# Mutations in a minibinder against a bulb-type lectin domain

A protein surface that mixes exposed aromatic rings with charged side chains and backbone polar groups poses a double problem: a binder must cover the nonpolar parts without stranding polar groups away from water. Such a site, built from strands and loops, was presented by a bulb-type lectin domain-containing protein from Clupeocephala.

Target sequence, possibly one domain of the protein: MSKNYLSKNDELRKGDYLMSNNGNFKAIFQEDGNFVLYGWSPLWASDTCGSDAVRVCMQADCNLVMYNGQSEARWHSNSAKGACNMCRLTLTNDGKLLVDKESEKIWNSDESEGRK

Starting minibinder, 73 residues: NPVSRAELRRLKRRARRIMPALPESKLSNALNFEEARRAWLRLAGRSKSPRLRAHYGRNAALMQRIADALRAQ

All structures and effects reported here were computational predictions, not measurements.

In the starting complex, the end of the binder's first helix and the following loop lay against target K26, Y38 and W40 to P42. Helix 2 met target Y38, W40, P42, W44 and E113, and helix 3 reached target N34, D47 and C49. Each trial mutated the baseline, meaning the best binder so far, and was compared with it.

## Trial 1: R46Y and R51Q

R46Y with R51Q ranked far worse than the starting design and was dropped. Binder R46, in helix 2, had formed a salt bridge with target E113, while R51 in helix 3 only grazed target C49 and G50. Tyrosine could not supply that charge pair, but the mutant could not be placed reliably on the target, so the cause remained uncertain.

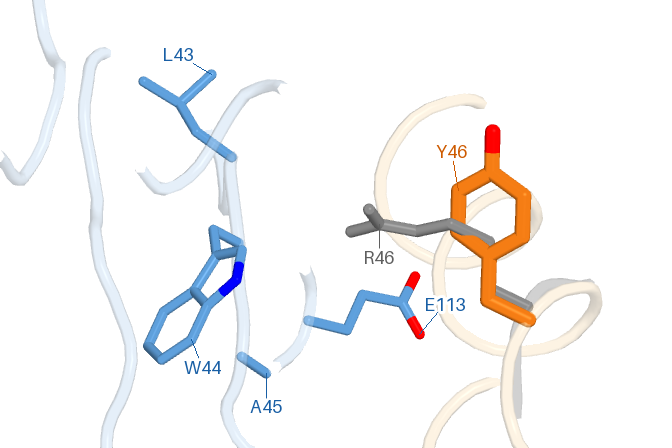
R46Y near target L43, W44, A45 and E113, with the old side chain gray, the new one orange and target residues blue. In every panel, a dashed line is a polar contact in that particular model; a bond that most other predictions lack is treated as absent in the text.

## Trial 2: A39S and L52V

A39S and L52V were predicted to boost binding greatly, and both entered the baseline. In helix 2, serine kept the alanine's contact with target P42 and added a hydrogen bond to target S41. In helix 3, the shorter valine still rested against target D47 and C49. Binder H55 also gained contact with target C49, and binder M19 with target Y38. A hydrogen bond at little cost in bulk was a plausible benefit, although neither mutation was tested alone.

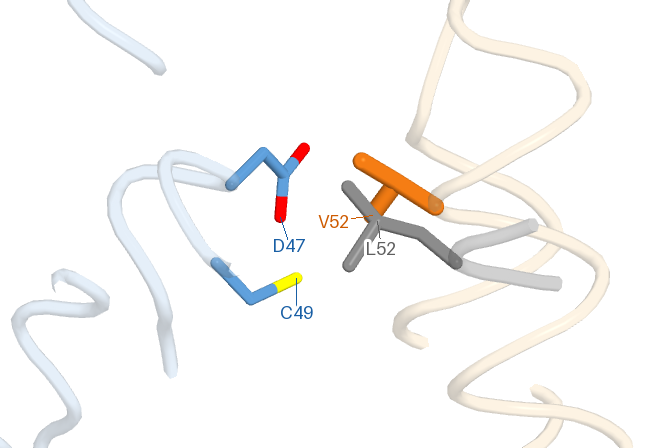
L52V beside target D47 and C49.

## Trial 3: A21E and A36N

Predicted affinity decreased with A21E and A36N, and neither was kept. Binder loop residue 21, previously marginal, gained a salt bridge to target K26. In helix 2, asparagine replaced the alanine's packing against target W40 with a hydrogen bond to its backbone. However, binder S39 lost its bond to target S41, and binder E35 left target W40, suggesting that the new polar contacts came at the expense of existing ones.

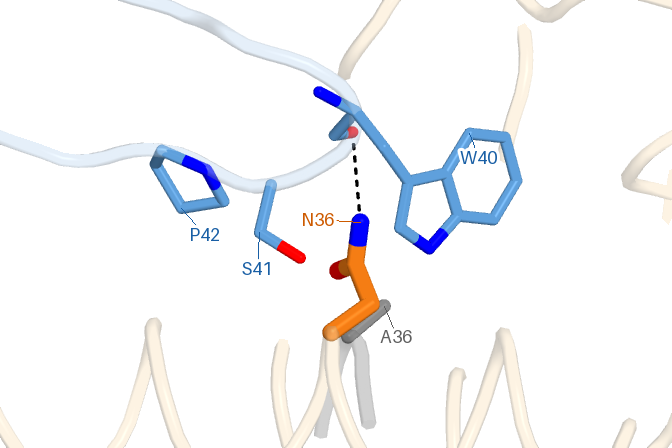
A36N with target W40, S41 and P42.

## Trial 4: K26Q and S39R

K26Q and S39R were expected to hurt substantially, so the baseline stood. The loop glutamine still touched target W40. Arginine spread across target S41, P42 and L43 without the serine's hydrogen bond, and binder E35 and A36 lost contact with target W40. The long side chain may have displaced helix 2.

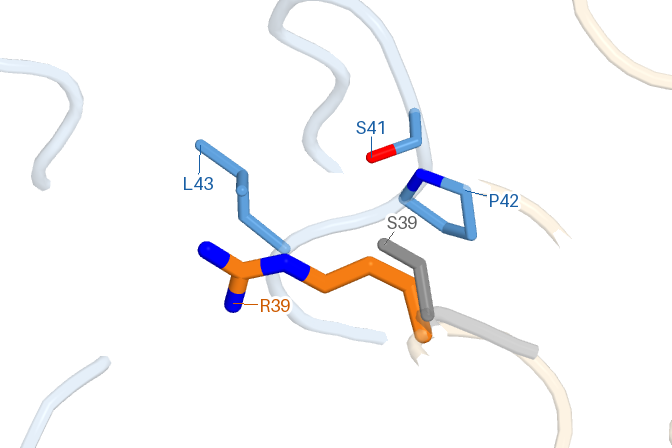
S39R against target S41, P42 and L43.

## Trial 5: A21M and L31S

With A21M and L31S, predicted affinity was higher, and both were carried forward. The loop alanine had only skimmed the target, whereas methionine reached target M19, N24, F25, K26 and G39. Its flexible, nonpolar chain appeared to suit this patch. Binder position 31, in helix 2, made no lasting contact before or after, so A21M was the likelier contributor, though it was not isolated.

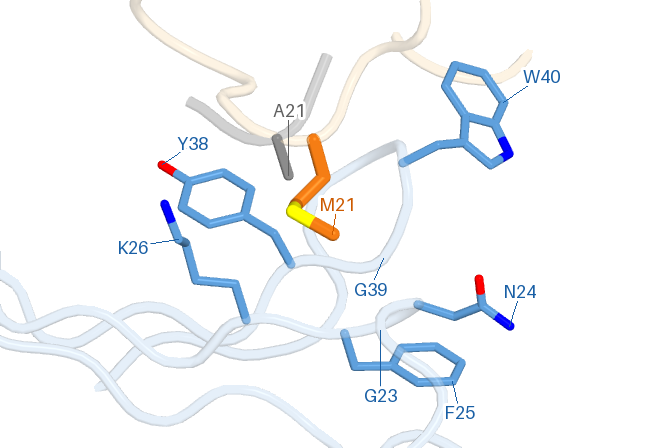
A21M among target G23, N24, F25, K26, Y38, G39 and W40.

## Trial 6: M21G and K26Q

The combination of M21G and K26Q ranked far worse than the new baseline and was discarded. Glycine gave up the methionine's patch, retaining only a faint contact with target K26, while glutamine stayed against target W40. Binder M19 also lost target S41 and P42. Reduced packing and a more flexible loop were both possible causes.

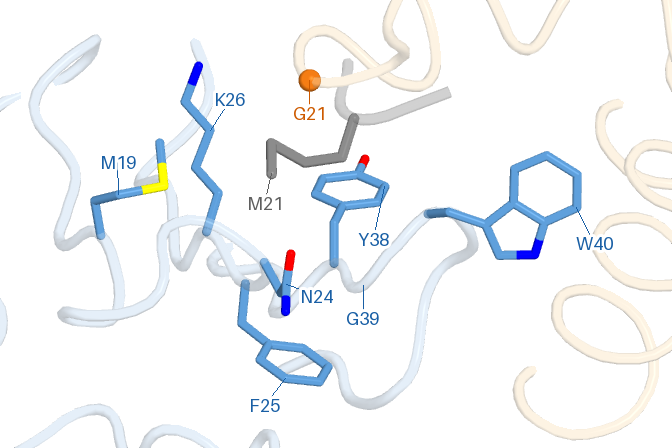
M21G with target M19, N24, F25, K26 and Y38 to W40.

## Trial 7: P20V and S39A

Predicted affinity decreased sharply with P20V and S39A, which were not retained. Valine kept the loop proline's contact with target Y38 and added target K26, but lacked the ring that restrains the backbone. Alanine still met target P42 but could not hydrogen-bond to target S41. This agreed with a useful role for the serine, although losing proline could also have mattered.

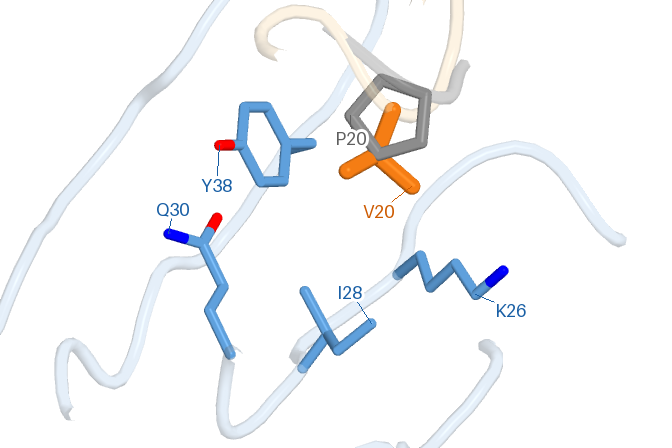
P20V near target K26, I28, Q30 and Y38.

## Trial 8: N32Q and Y56F

N32Q and Y56F were predicted to diminish binding and were set aside. Either amide at binder position 32 only brushed target W40. In helix 3, Y56 had hydrogen-bonded to target N34 and D47; phenylalanine, lacking the hydroxyl, lay against target A45 instead. Binder V52 and H55 both lost target C49. The hydroxyl may have positioned this helix, a role that a new bond from binder S47 to target D47 apparently did not replace.

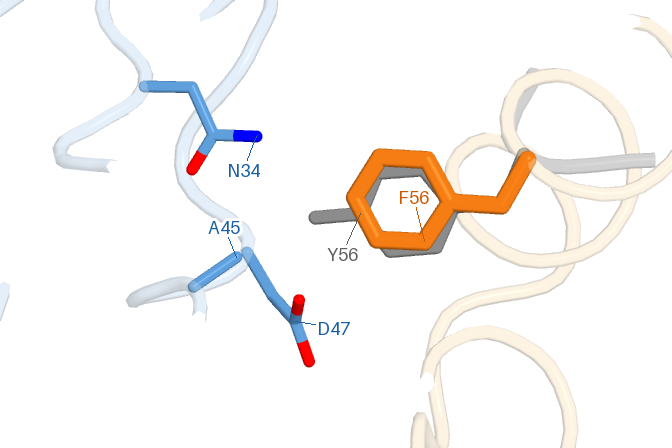
Y56F with target N34, A45 and D47.

## Trial 9: M21E and P23Y

M21E with P23Y gave much lower predicted affinity, leaving the baseline in place. Glutamate formed a salt bridge with target K26 but abandoned the rest of the methionine's patch. Tyrosine found no stable partner where the loop proline had grazed target W40, and binder M19 lost target S41 and P42. A charge pair seemed a poor substitute for broad packing, though removing proline may have contributed.

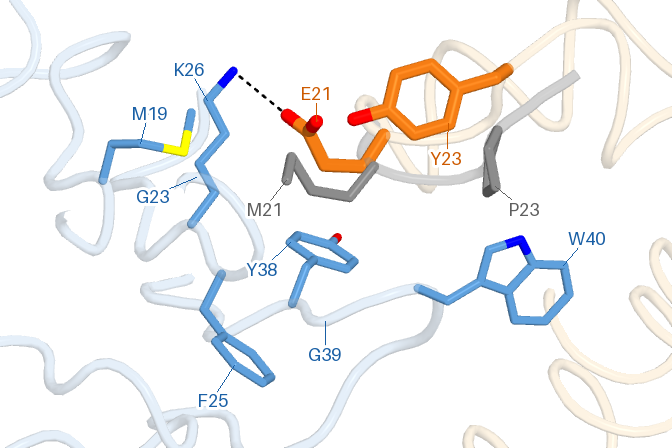
M21E and P23Y near target M19, G23, F25, K26 and Y38 to W40.

## Trial 10: N32E and L43Y

N32E and L43Y ranked far worse and were rejected. Binder position 32 remained peripheral. In helix 2, leucine had nestled against target P42 and W44; tyrosine lost the tryptophan contact and hydrogen-bonded to the backbone of target P42 and L43. The bond from binder S39 to target S41 disappeared, suggesting that the rigid ring fitted only by disturbing its neighbours.

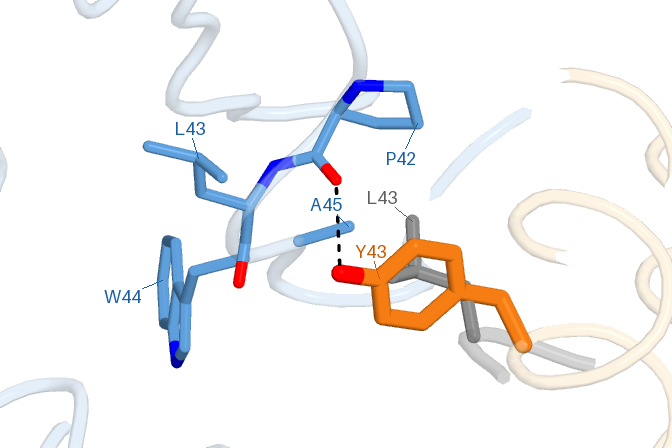
L43Y beside target P42, L43, W44 and A45.

## Trial 11: A36S and S47M

A large decrease in predicted affinity followed A36S and S47M, and both were dropped. The new serine stayed against target W40 and hydrogen-bonded to target S41, while binder S39 lost that same partner, perhaps through competition. The loop methionine turned a slight contact into packing with target A45 and D47, but elsewhere binder I18 lost its backbone hydrogen bond to target Y38.

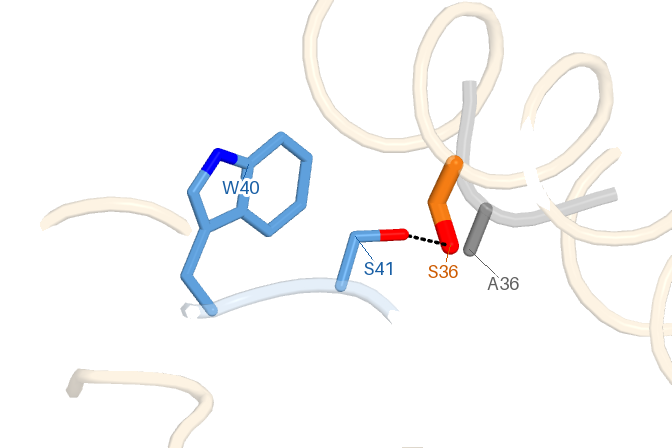
A36S with target W40 and S41.

## Trial 12: M21H and V52Q

M21H and V52Q were expected to hurt and were not adopted. Histidine retained target M19, F25 and K26 and bonded to the backbone of target G23, but lost target N24 and G39. Glutamine kept the valine's contacts and bonded to the backbone of target C49. Removing water from these polar side chains may have cost more than their hydrogen bonds returned.

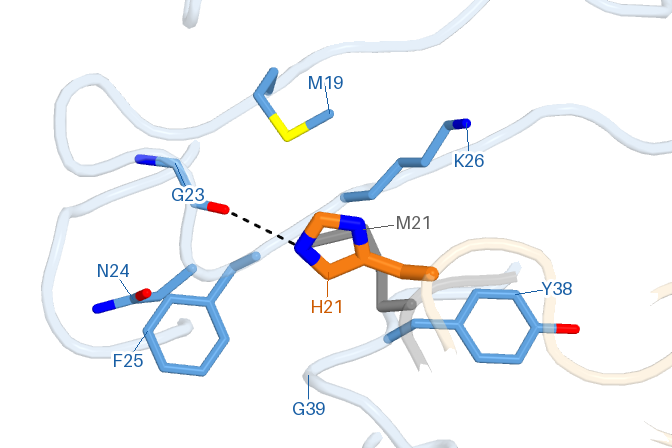
M21H among target M19, G23 to K26, Y38 and G39.

## Trial 13: P23I and W40K

The design carrying P23I and W40K ranked far worse and was abandoned. Binder W40, in helix 2, had covered target Y38 and P42, whereas binder P23 scarcely reached the target. Exchanging a broad aromatic ring for a charged chain probably removed important packing, but the modelled arrangement was too uncertain to reveal the new contacts.

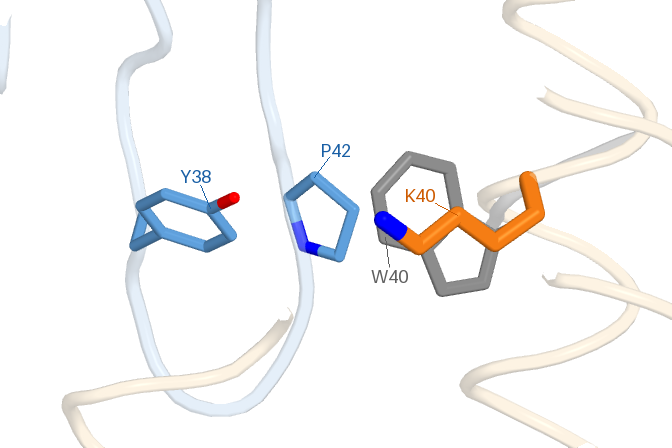
W40K in the binder, with target Y38 and P42.

## Trial 14: P23F and K26M

Predicted affinity was lower with P23F and K26M, so neither was retained. Phenylalanine made no consistent target contact, and methionine lay against target W40 as lysine had. Binder M19 lost target S41 and P42. The added hydrophobic surface thus found no new partner, and the loop may have shifted.

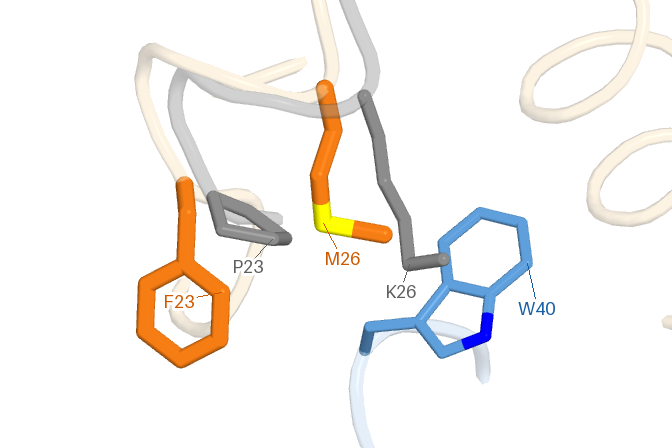
K26M and P23F around target W40.

## Trial 15: S39D and L43M

S39D and L43M left predicted affinity essentially unchanged, and the baseline was kept. Aspartate preserved the hydrogen bond to target S41 and contact with target P42. Methionine maintained the leucine's contacts with target P42 and W44 and added target A45. Binder R42 gained hydrogen bonds to the backbone of target P42 and L43. Both replacements appeared to conserve their predecessors' roles, with no net benefit from the extra contacts.

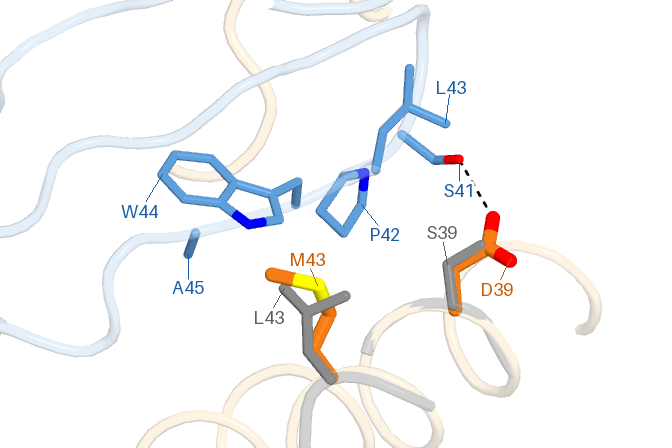
L43M and S39D along target S41 to A45.

## Trial 16: K26Q and V52R

K26Q together with V52R was predicted to diminish binding and was discarded. This time glutamine lost contact with target W40. Arginine kept the valine's partners and formed a salt bridge and a backbone hydrogen bond with target D47, but approached the positive charge of target K116. Binder H55 and Y56 lost packing with target C49 and D47, respectively. Repulsion, crowding or the lost tryptophan contact may have outweighed the new bonds.

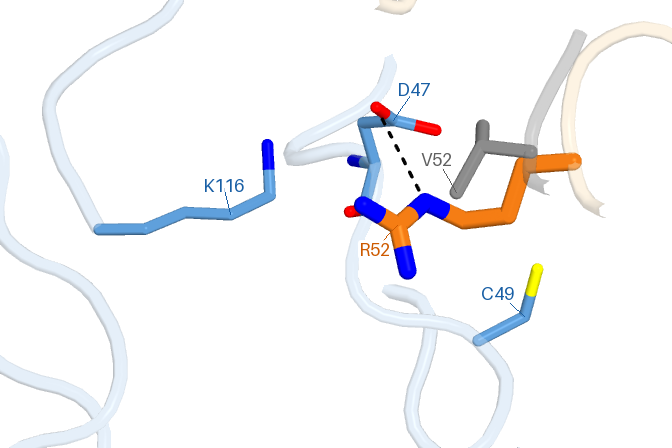
V52R near target D47, C49 and K116.

## Trial 17: M21G and L22F

M21G and L22F were expected to hurt greatly, and the baseline remained. Glycine again vacated most of the patch around target F25, while phenylalanine merely took over the loop leucine's contact with target W40. As in trial 6, binder M19 lost target S41 and P42, and binder A36 lost target W40. The repeated pattern implicated the shared glycine without isolating it.

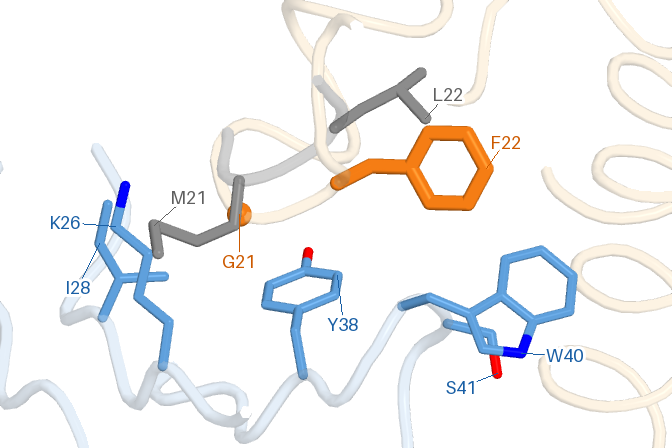
M21G and L22F with target K26, I28, Y38, W40 and S41, the old binder laid onto the new pose.

## Trial 18: P20Y and A36S

With P20Y and A36S, predicted affinity was far lower, and the pair was rejected. Tyrosine extended beyond target Y38 to I28 and Q30, but neighbouring binder M21 lost target M19 and F25. Serine only skimmed target W40, where alanine had sat closely. The bulky ring may have drawn the loop away from its patch, and the hydroxyl may have loosened the fit of helix 2.

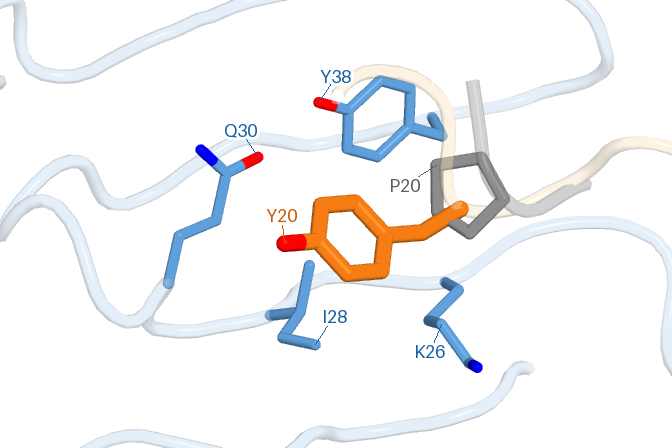
P20Y beside target K26, I28, Q30 and Y38.

## Trial 19: I18L and M19S

I18L and M19S ranked worse and were not kept. In helix 1, leucine preserved the backbone hydrogen bond to target Y38, which required no particular side chain. In the loop, serine lost the methionine's contacts with target S41 and P42 and only brushed target Y38 and W40, making lost packing the likelier explanation.

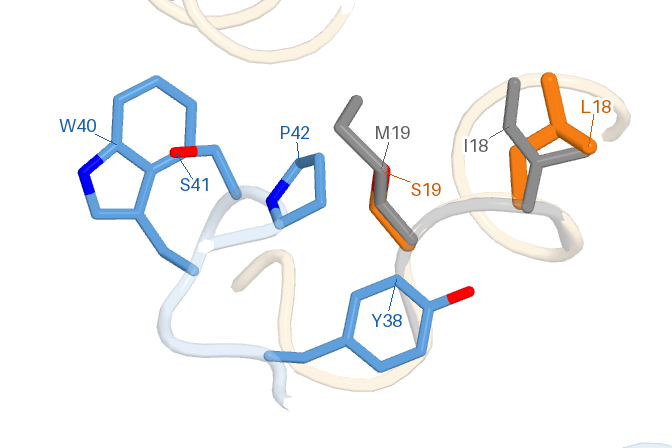
M19S and I18L with target Y38, W40, S41 and P42.

## The resulting design and the site's preferences

The best design came from trial 5 and carried A21M, L31S, A39S and L52V. It ranked far better than the start, and its interface was confidently predicted.

Final sequence: NPVSRAELRRLKRRARRIMPMLPESKLSNASNFEEARRSWLRLAGRSKSPRVRAHYGRNAALMQRIADALRAQ

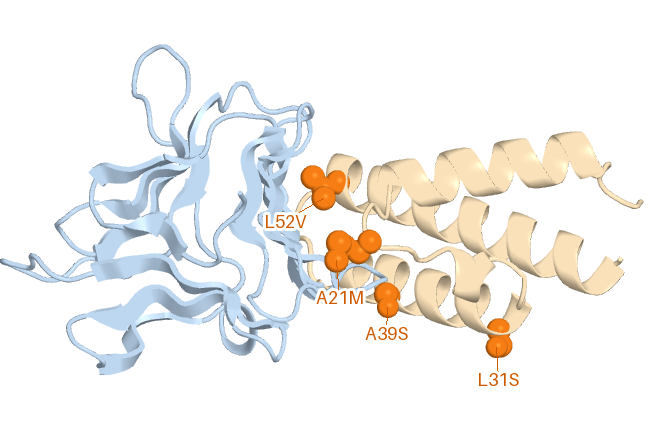
The final complex, with the target pale blue, the binder pale orange and side chains that differ from the start as orange spheres.

The predictions favored close, largely nonpolar coverage of the target from Y38 to W44. Binder P20 and W40 covered target Y38; binder M19, W40 and L43 gathered around target P42; and binder L22, K26, E35 and a small A36 lined target W40. At binder position 21, the preferred designs had a long, flexible, nonpolar methionine reaching the patch around target F25. Binder position 43 appeared to accept leucine or methionine, both of which reached target W44.

The favored polar contacts were the backbone bond from binder I18 to target Y38, a short serine or aspartate at binder position 39 facing target S41, and the hydroxyl of binder Y56 facing target N34 and D47. Nearby, a compact binder V52 joined H55 against target C49.

Because mutations came in pairs, these preferences were inferences. The predictions disfavored designs that replaced the binder's loop prolines or K26, shortened its M19, put glycine or polar residues at position 21, or made position 36 polar. The same held for arginine at 39, lysine at 40, tyrosine at 43 or 46, phenylalanine at 56 and long polar chains at 52. Overall, they favored new hydrogen bonds and contacts that left the surrounding interface largely intact.